The target is a DUF3846 domain-containing protein from Bacillota.

Target sequence: MSEKINVLLIEPGKYPKQIEIEDTLEAMQETVGGYIEEYMPFDDEVAIVCNEEGKMNGAELNRAIYSNDKEILDIIAGKFFIAYAPIESESFLSMPKDLMKKYEDKFRYPERFYQTDKGIEAKAYKPISKDMER

Starting minibinder sequence: NAVEDAVEIYESVAEEYLGDDPRLLRHHVTRFRFRAEQLKKKGASDEELREFAIENTEKAKEEFGQ

This is the structural model for those sequences.
């Protein structure tokens, strides 16, 4: 019997969404659409869980990860989610409310990616709201 | 390095229980690696990292033990 955890789902072209998933490897793999990779580029104890082969498989570019100087450190391809990952816990946990809000704001707007003379650039945009479009 | 030494300690024990499920083993080892790296960033000594690994092998034996 697995516990469920609240995580922040980030999909290409969409606003972030708070979702509930089971705390199992299988559920995490289903969520990202393949085998998972853990990435912890932030000072907070949160992990990005993404598809380990997303770029290789040609998944849609999703969001850039930025340094404090606003340089692109990495670009995540395909769906990913963010989970609470404190040192004390062997498992991912539900995002605390304050961190959920912080990362929802951080990843609020989807990005389009453009090849330019100086490399890949990203531009944020506001997608059509699900509440209005469906 | 000290994080890799800690990971080897943890992985050797976790593999005894999870070796038949390579993806699950990798998941747990990767999770431990990031925890060890975070602990090192907070100033843990090489000895503290080793102790952390040993403590987590005991938890692994209880959790995954048969």
């Amino acid at each position: 019997m697995s516990e469920k955890i609240n995580v922040l789902l980030i999909e290409p072209g969409k606003y972030p969404k708070q979702i509930e998933i089971e705390d199992t490897l299988e559920a995490m793999q289903e969520t990202v659409g393949g085998y998972i990779e853990e990435y912890m580029p932030f000072d907070d104890e949160v992990a990005i869980v993404c598809n380990e082969e997303g770029k290789m498989n040609g998944a849609e570019l999703n969001r850039a990860i930025y340094s404090n100087d606003k340089e692109i450190l990495d670009i995540i391809a395909g769906k990913f989610f963010i989970a609470y990952a404190p040192i004390e816990s062997e498992s991912f946990l539900s995002m605390p409310k304050d961190l959920m809000k912080k990362y929802e704001d951080k990843f609020r707007y989807p990005e389009r990616f453009y090849q330019t003379d100086k490399g890949i650039e990203a531009k944020a945009y506001k997608p059509i709201s699900k509440d209005m479009e469906r | 390095n000290a994080v890799e030494d800690a990971v080897e300690i943890y992985e050797s024990v976790a593999e005894e229980y999870l070796g038949d499920d390579p993806r699950l083993l990798r998941h747990h080892v990767t999770r431990f690696r990031f925890r060890a790296e975070q602990l090192k960033k907070k100033g843990a000594s090489d000895e503290e990292l080793r102790e952390f690994a040993i403590e987590n092998t005991e938890k692994a034996k209880e959790e995954f033990g048969q």

Every structure and binding outcome here comes from computation rather than experiment.

## Mutant 1: position 27

The binder's His27→Tyr variant is evaluated, and the predicted verdict is beneficial. On helix 2, His27 rests against target Leu25 and Phe92. Tyrosine keeps both and also reaches target Met28 and Ile36, so the larger ring probably fills this hydrophobic patch better. This mutant becomes the running best.

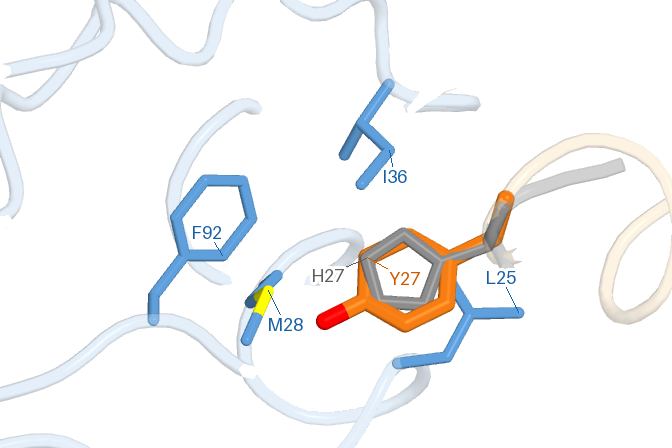
His27→Tyr, with the old side chain in gray, the new one in orange, and target Leu25, Met28, Ile36 and Phe92 in blue. These views use one predicted model apiece and draw its polar contacts as dashes; the text counts only contacts that most of the models share.

## Mutant 2: positions 31 and 34

Incorporating Arg31→Lys + Phe34→Trp is predicted to reduce affinity sharply. In the running best, Arg31 forms a salt bridge with target Glu38 and hydrogen-bonds to the target backbone at Ala85, Pro86 and Ser89. Phe34, a turn along helix 2, lies against target Glu38 and Met40.

The mutant cannot be placed reliably on the target, so its contacts offer no explanation. Tryptophan may be too bulky, but the two changes are not separated, and the pair is dropped.

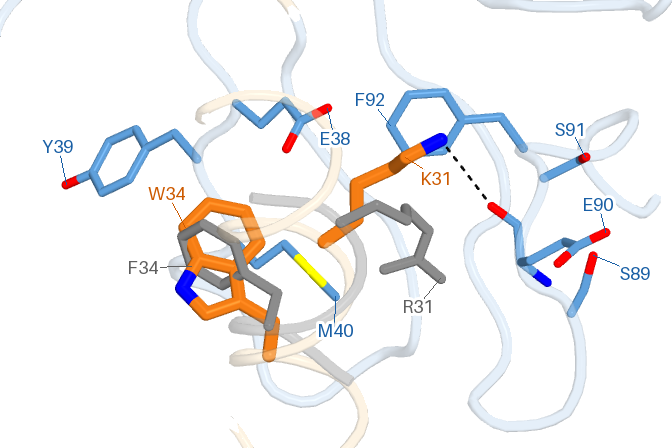
Arg31→Lys + Phe34→Trp beside target Glu38, Met40, Ser89 and Phe92.

## Mutant 3: positions 23, 34, 38 and 41

The changes are Arg23→Gln + Phe34→Ala + Gln38→Phe + Lys41→Arg, all on helix 2, and the binder's modelled hold becomes tighter. Gln23 trades arginine's salt bridge with target Glu52 for a hydrogen bond to target Gln29. Ala34, despite its size, still touches target Glu38 and Met40.

Phe38 keeps glutamine's contacts with target Met40 and Ile87 and adds Asp43 and Glu45. Arg41 retains the salt bridge with target Asp43 and gains hydrogen bonds to the target backbone at Met40 and Phe42. A broad ring and arginine's extra hydrogen-bond donors plausibly help, though no single change can be credited. All four are carried forward.

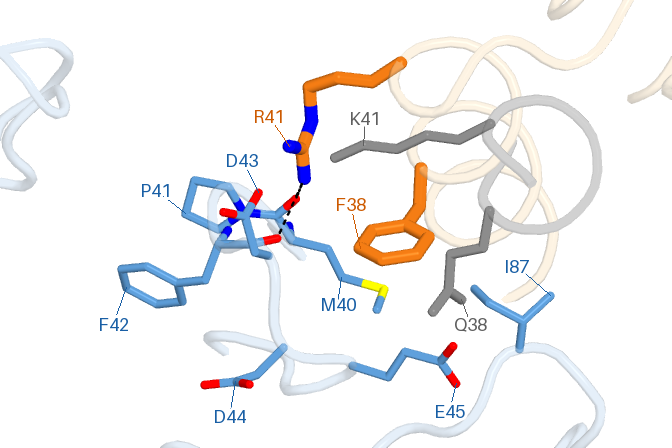
Gln38→Phe + Lys41→Arg with target Met40 through Glu45 and Ile87.

## Mutant 4: positions 26, 27, 35 and 41

The sequence containing Arg26→Asn + Tyr27→Ile + Arg35→Met + Arg41→Trp is expected to bind much more loosely. Asn26 loses the salt bridge with target Glu52, and Ile27 no longer reaches target Met28 or Phe92. Met35 still touches target Ile87 but cannot replace arginine's hydrogen bond to its backbone. Trp41 lies on target Pro41 and Phe42 without the former polar bonds.

Removing three arginines that face an acidic surface is a likely cost. The running best stands.

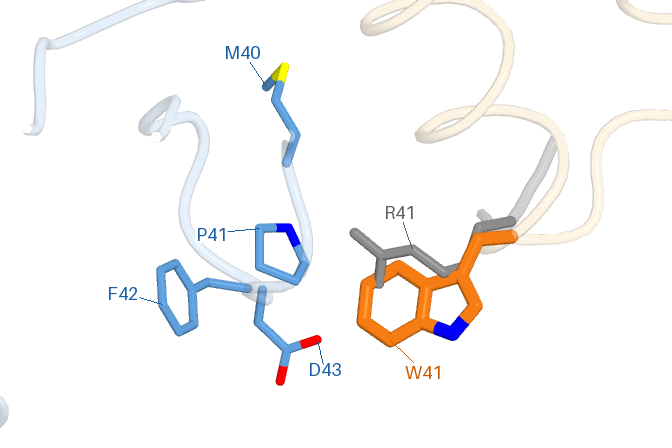
Arg41→Trp beside target Met40, Pro41, Phe42 and Asp43.

## Mutant 5: position 26

The predicted grip of the Arg26→Lys variant neither tightens nor loosens appreciably. Lysine preserves the salt bridge with target Glu52, which suggests that either long, positive side chain can serve here. The running best keeps Arg26.

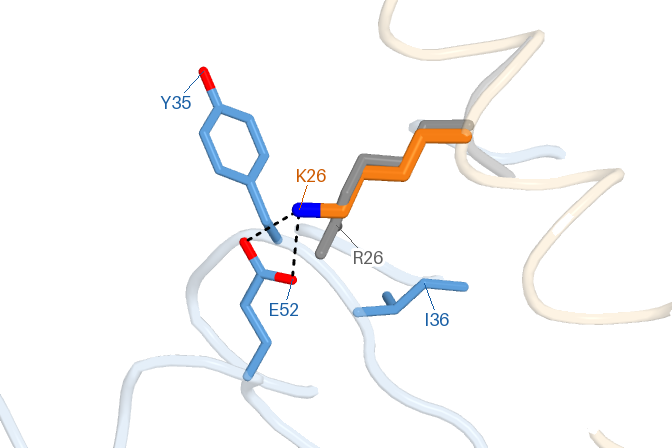
Arg26→Lys with target Tyr35, Ile36 and Glu52.

## Mutant 6: positions 31, 38, 56 and 59

For Arg31→Lys + Phe38→Leu + Asn56→Ser + Lys59→Arg, the computed verdict is inconsequential. Lys31 gives up the salt bridge with target Glu38 and arginine's backbone bonds, bonding instead to the backbone of target Glu90. Leu38 keeps target Met40 and Glu45 but loses Asp43 and Ile87.

On helix 3, position 56 only grazes target Glu90 before and after, while Arg59 gains a salt bridge to it. Gains may offset losses, or each change may matter little. The running best is unchanged.

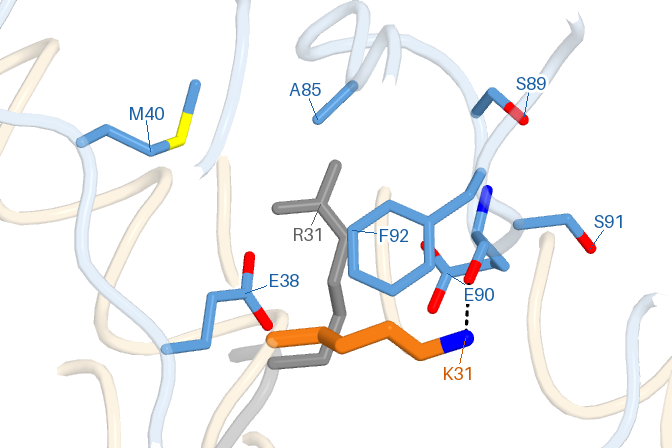
Arg31→Lys among target Glu38, Ala85, Ser89, Glu90 and Phe92.

## Mutant 7: positions 27, 35, 38 and 39

Incorporating Tyr27→Ile + Arg35→Lys + Phe38→Tyr + Leu39→Val greatly reduces predicted affinity. Ile27 again covers less of the hydrophobic patch. Lys35 shifts its backbone hydrogen bond from target Ile87 to Ser89 and loses touch with Glu90, while binder Arg31 loses its bonds to target Ala85 and Pro86.

Tyr38 adds a hydrogen bond to the backbone of target Asp43, and Val39 touches target Ile87 as leucine does. The lost contacts point tentatively to binder positions 27 and 35. Nothing is carried forward.

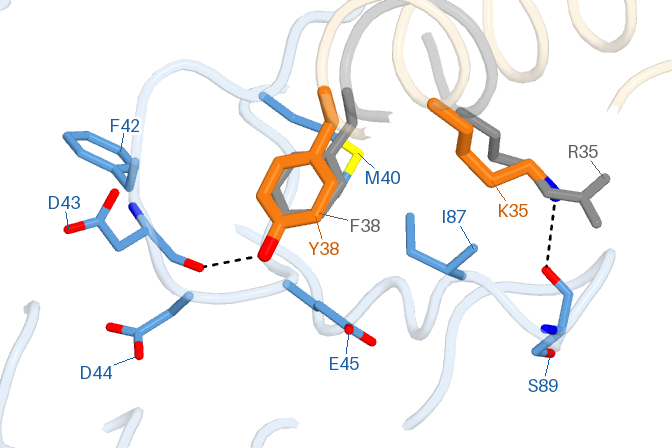
Phe38→Tyr + Arg35→Lys with target Met40, Asp43, Glu45, Ile87 and Ser89.

## Mutant 8: position 27

With Tyr27→Ile as the only change, the modelled hold is looser. Isoleucine retains target Leu25 and Ile36 but loses Met28 and Phe92. Hydrophobicity alone seems insufficient without the reach of the tyrosine ring, and Tyr27 stays.

The penalty is smaller than in mutants 4 and 7, implying that their other changes add to the damage.

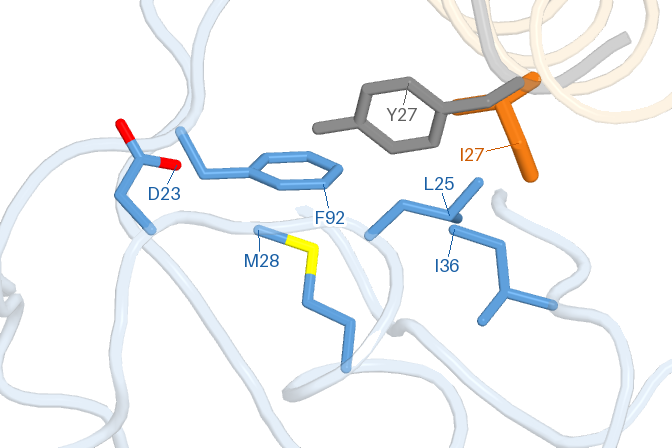
Tyr27→Ile against target Leu25, Met28, Ile36 and Phe92.

## Mutant 9: positions 23 and 24

The sequence containing Gln23→Ala + Leu24→Ile is predicted to bind about as tightly as the running best. Ala23 loses the hydrogen bond to target Gln29 and the contact with target Tyr35. Ile24 settles against target Leu25, which leucine only brushes. Either these effects cancel or this end of helix 2 contributes little. Neither change is kept.

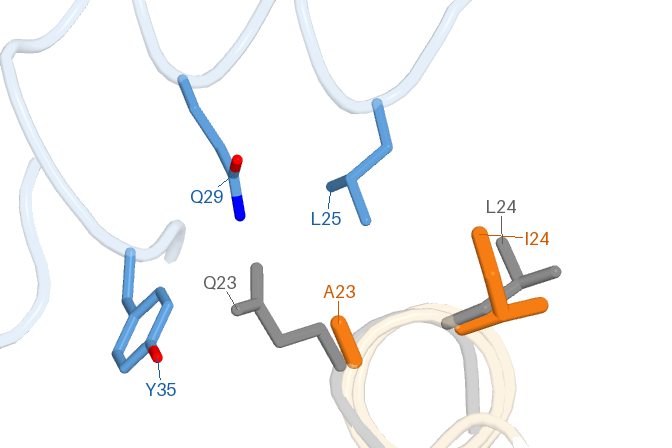
Gln23→Ala + Leu24→Ile near target Leu25, Gln29 and Tyr35.

## Mutant 10: positions 35 and 39

The computed grip of the Arg35→Met + Leu39→Tyr variant loosens greatly. Met35 stays against target Ile87 but loses the bond to its backbone and the contact with target Glu90. Tyr39 makes scant contact with target Ile87, where leucine sits well, and binder Arg31 again lets go of target Ala85 and Pro86.

Every mutant so far that replaces Arg35 fares much worse, suggesting that it anchors this target loop, although it never changes alone. The running best stands.

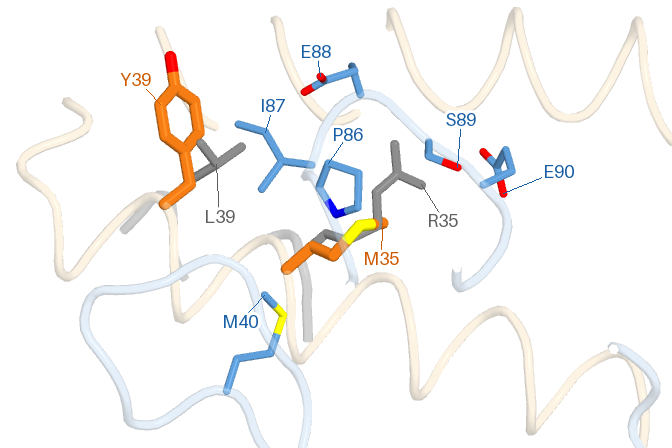
Arg35→Met + Leu39→Tyr beside target Met40 and Pro86 through Glu90.

## Mutant 11: positions 30 and 31

The Thr30→Ile + Arg31→Lys variant receives a predicted verdict of beneficial. Thr30 touches target Glu37 and Glu38, whereas Ile30 touches target Ile36 and Glu37, gaining a nonpolar partner. Lys31 forgoes the salt bridge with target Glu38, bonds to the target backbone at Glu90 and stays against Phe92. Binder Arg26 gains a backbone bond to target Ile36 and a salt bridge with Glu37, though binder Tyr27 loses target Phe92.

Since Lys31 also appears in a neutral mutant and a much poorer one, Ile30 is a tempting explanation, but it is not isolated. Both changes enter the running best.

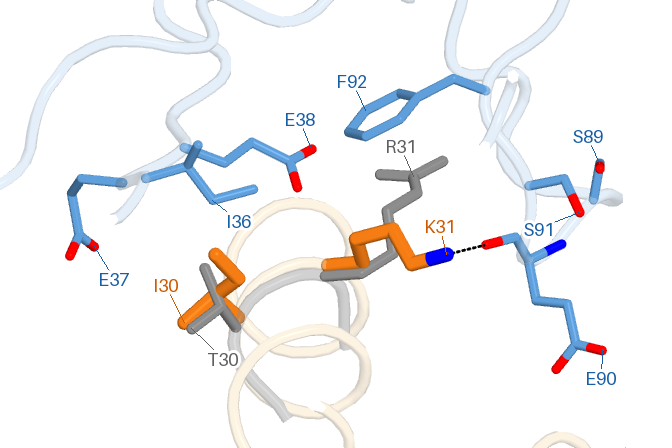
Thr30→Ile + Arg31→Lys with target Ile36, Glu37, Glu38, Glu90 and Phe92.

## Mutant 12: positions 52 and 59

Incorporating Phe52→Leu + Lys59→His on helix 3 is expected to reduce affinity. Phe52 rests on target Ile87, but Leu52 finds no lasting contact. His59 exchanges lysine's bond to the backbone of target Glu88 for a hydrogen bond with Glu90. Binder Arg35 also loses backbone bonds to target Pro86 and Ser89.

Helix 3 may therefore help secure this loop, through either position or both. The pair is discarded.

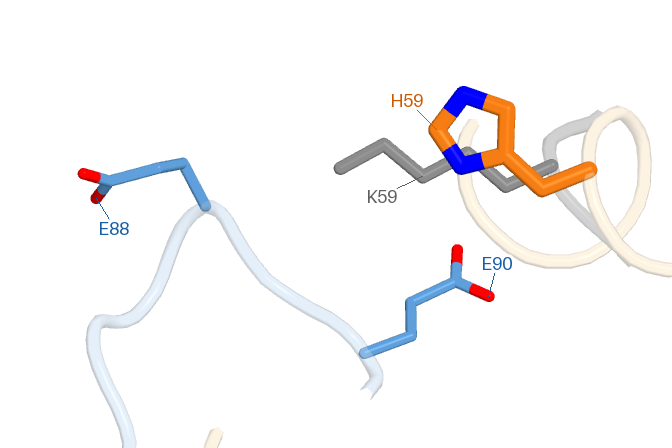
Lys59→His beside target Glu88 and Glu90.

## Mutant 13: positions 38 and 63

The changes are Phe38→Ile + Glu63→Asp, and the predicted hold is far looser. Ile38 keeps target Met40, Glu45 and Ile87 but loses Asp43 and Asp44, which the ring touches in the running best. Asp63, like glutamate, leaves a negative charge near target Glu90.

Isoleucine branches close to the backbone and may fit this helical site poorly, but the contacts do not fully explain so large a drop. Neither change is kept.

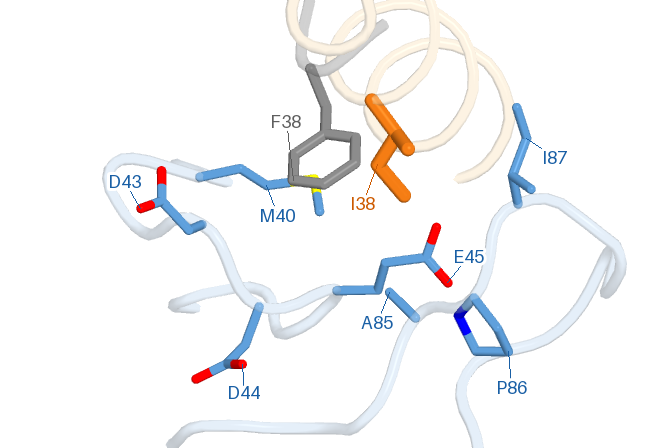
Phe38→Ile with target Met40, Asp43, Asp44, Glu45 and Ile87.

## Mutant 14: positions 34 and 59

The sequence containing Ala34→Arg + Lys59→His is modelled to bind more loosely. Arg34 extends alanine's contacts to target Tyr39, Ala47 and Phe92 and forms a salt bridge with target Glu38. However, His59 loses the backbone bond to target Glu88, and binder Arg26 and Ile30 both lose target Glu37.

The larger side chain may displace its neighbours, or the fault may lie with His59, shared with mutant 12. The running best is retained.

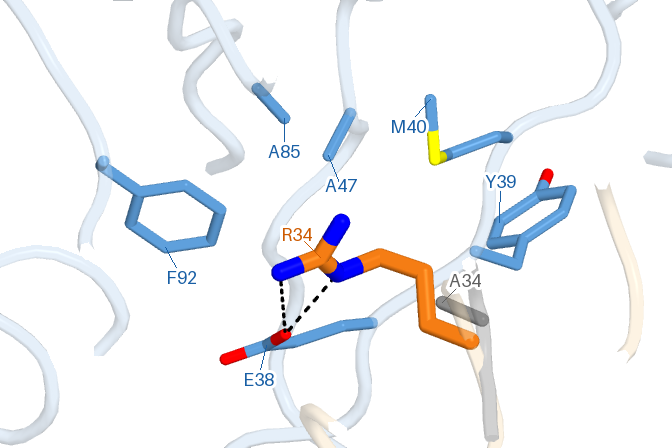
Ala34→Arg among target Glu38, Tyr39, Met40, Ala47 and Phe92.

## Mutant 15: position 38

The predicted grip of the Phe38→Leu variant stays about the same. Leucine keeps only target Met40 and Glu45, and binder Arg41 and Lys42 lose their salt bridges with target Asp43.

An aromatic ring thus seems dispensable here, and the drop in mutant 13 more likely reflects isoleucine's shape or Asp63. Phe38 remains in the running best.

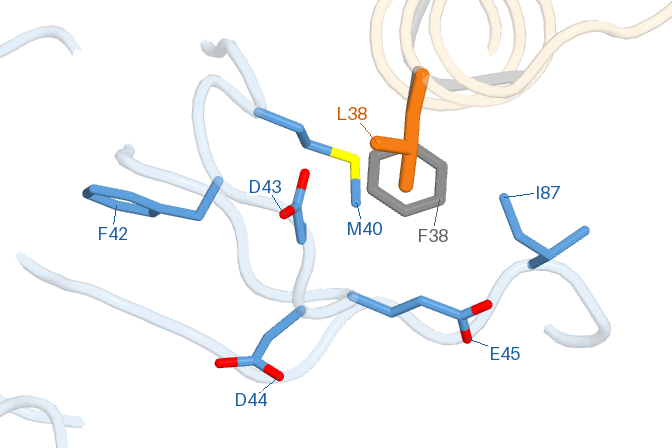
Phe38→Leu with target Met40, Asp43, Glu45 and Ile87.

## Mutant 16: positions 34, 38, 41 and 63

For Ala34→Leu + Phe38→His + Arg41→Trp + Glu63→Asn, the computed verdict is strongly detrimental. Leu34 gains target Tyr39, Ala47 and Phe92, and Asn63 replaces a like-charge approach to target Glu90 with a hydrogen bond. Against this, His38 loses target Met40, Asp43 and Asp44, and Trp41 has no stable contact in place of arginine's backbone bonds and salt bridge.

Releasing the target loop around Met40 probably outweighs the gains, and bulk at binder position 34 may also hurt. These changes are dropped.

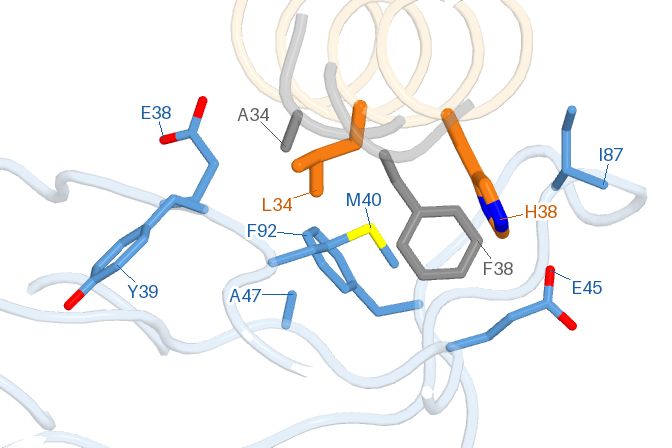
Phe38→His + Ala34→Leu with target Glu38, Met40, Glu45, Ile87 and Phe92.

## What the predictions favor

The best design overall is mutant 11, which is predicted to bind far better than the start and has a confidently modelled interface. It carries Arg23→Gln + His27→Tyr + Thr30→Ile + Arg31→Lys + Phe34→Ala + Gln38→Phe + Lys41→Arg.

Final sequence: NAVEDAVEIYESVAEEYLGDDPQLLRYHVIKFRARAEFLKRKGASDEELREFAIENTEKAKEEFGQ

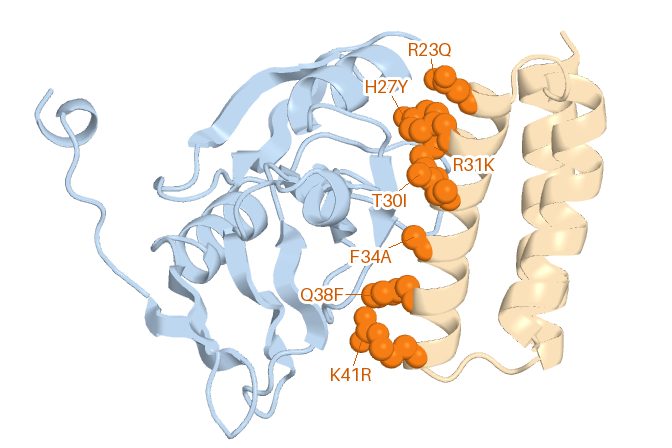
The final complex, with the target in pale blue, the binder in pale orange and side chains that differ from the start as orange spheres.

The predictions favor a helix 2 that combines nonpolar packing with positive hydrogen-bond donors. Tyr27, against target Leu25, Met28 and Ile36, has the clearest support, outperforming both histidine and isoleucine in single changes. Ile30 and Lys31 are favored as a pair, and binder position 38 accepts phenylalanine or leucine against target Met40.

For the target's acidic loops, the favored binder residues are Arg35, bonding to backbone around target Ser89, and Arg41, bonding to backbone from target Met40 to Phe42. Binder Leu39 and Phe52 cover target Ile87, and binder Lys59 bonds to target Glu88. Either arginine or lysine at binder position 26 can pair with target Glu52.

The predictions disfavor isoleucine at binder position 27. Less certainly, because the evidence comes from combined changes, they also argue against replacing Arg35 or Arg41, enlarging Ala34, shrinking Phe52, and placing isoleucine or histidine at 38 or histidine at 59.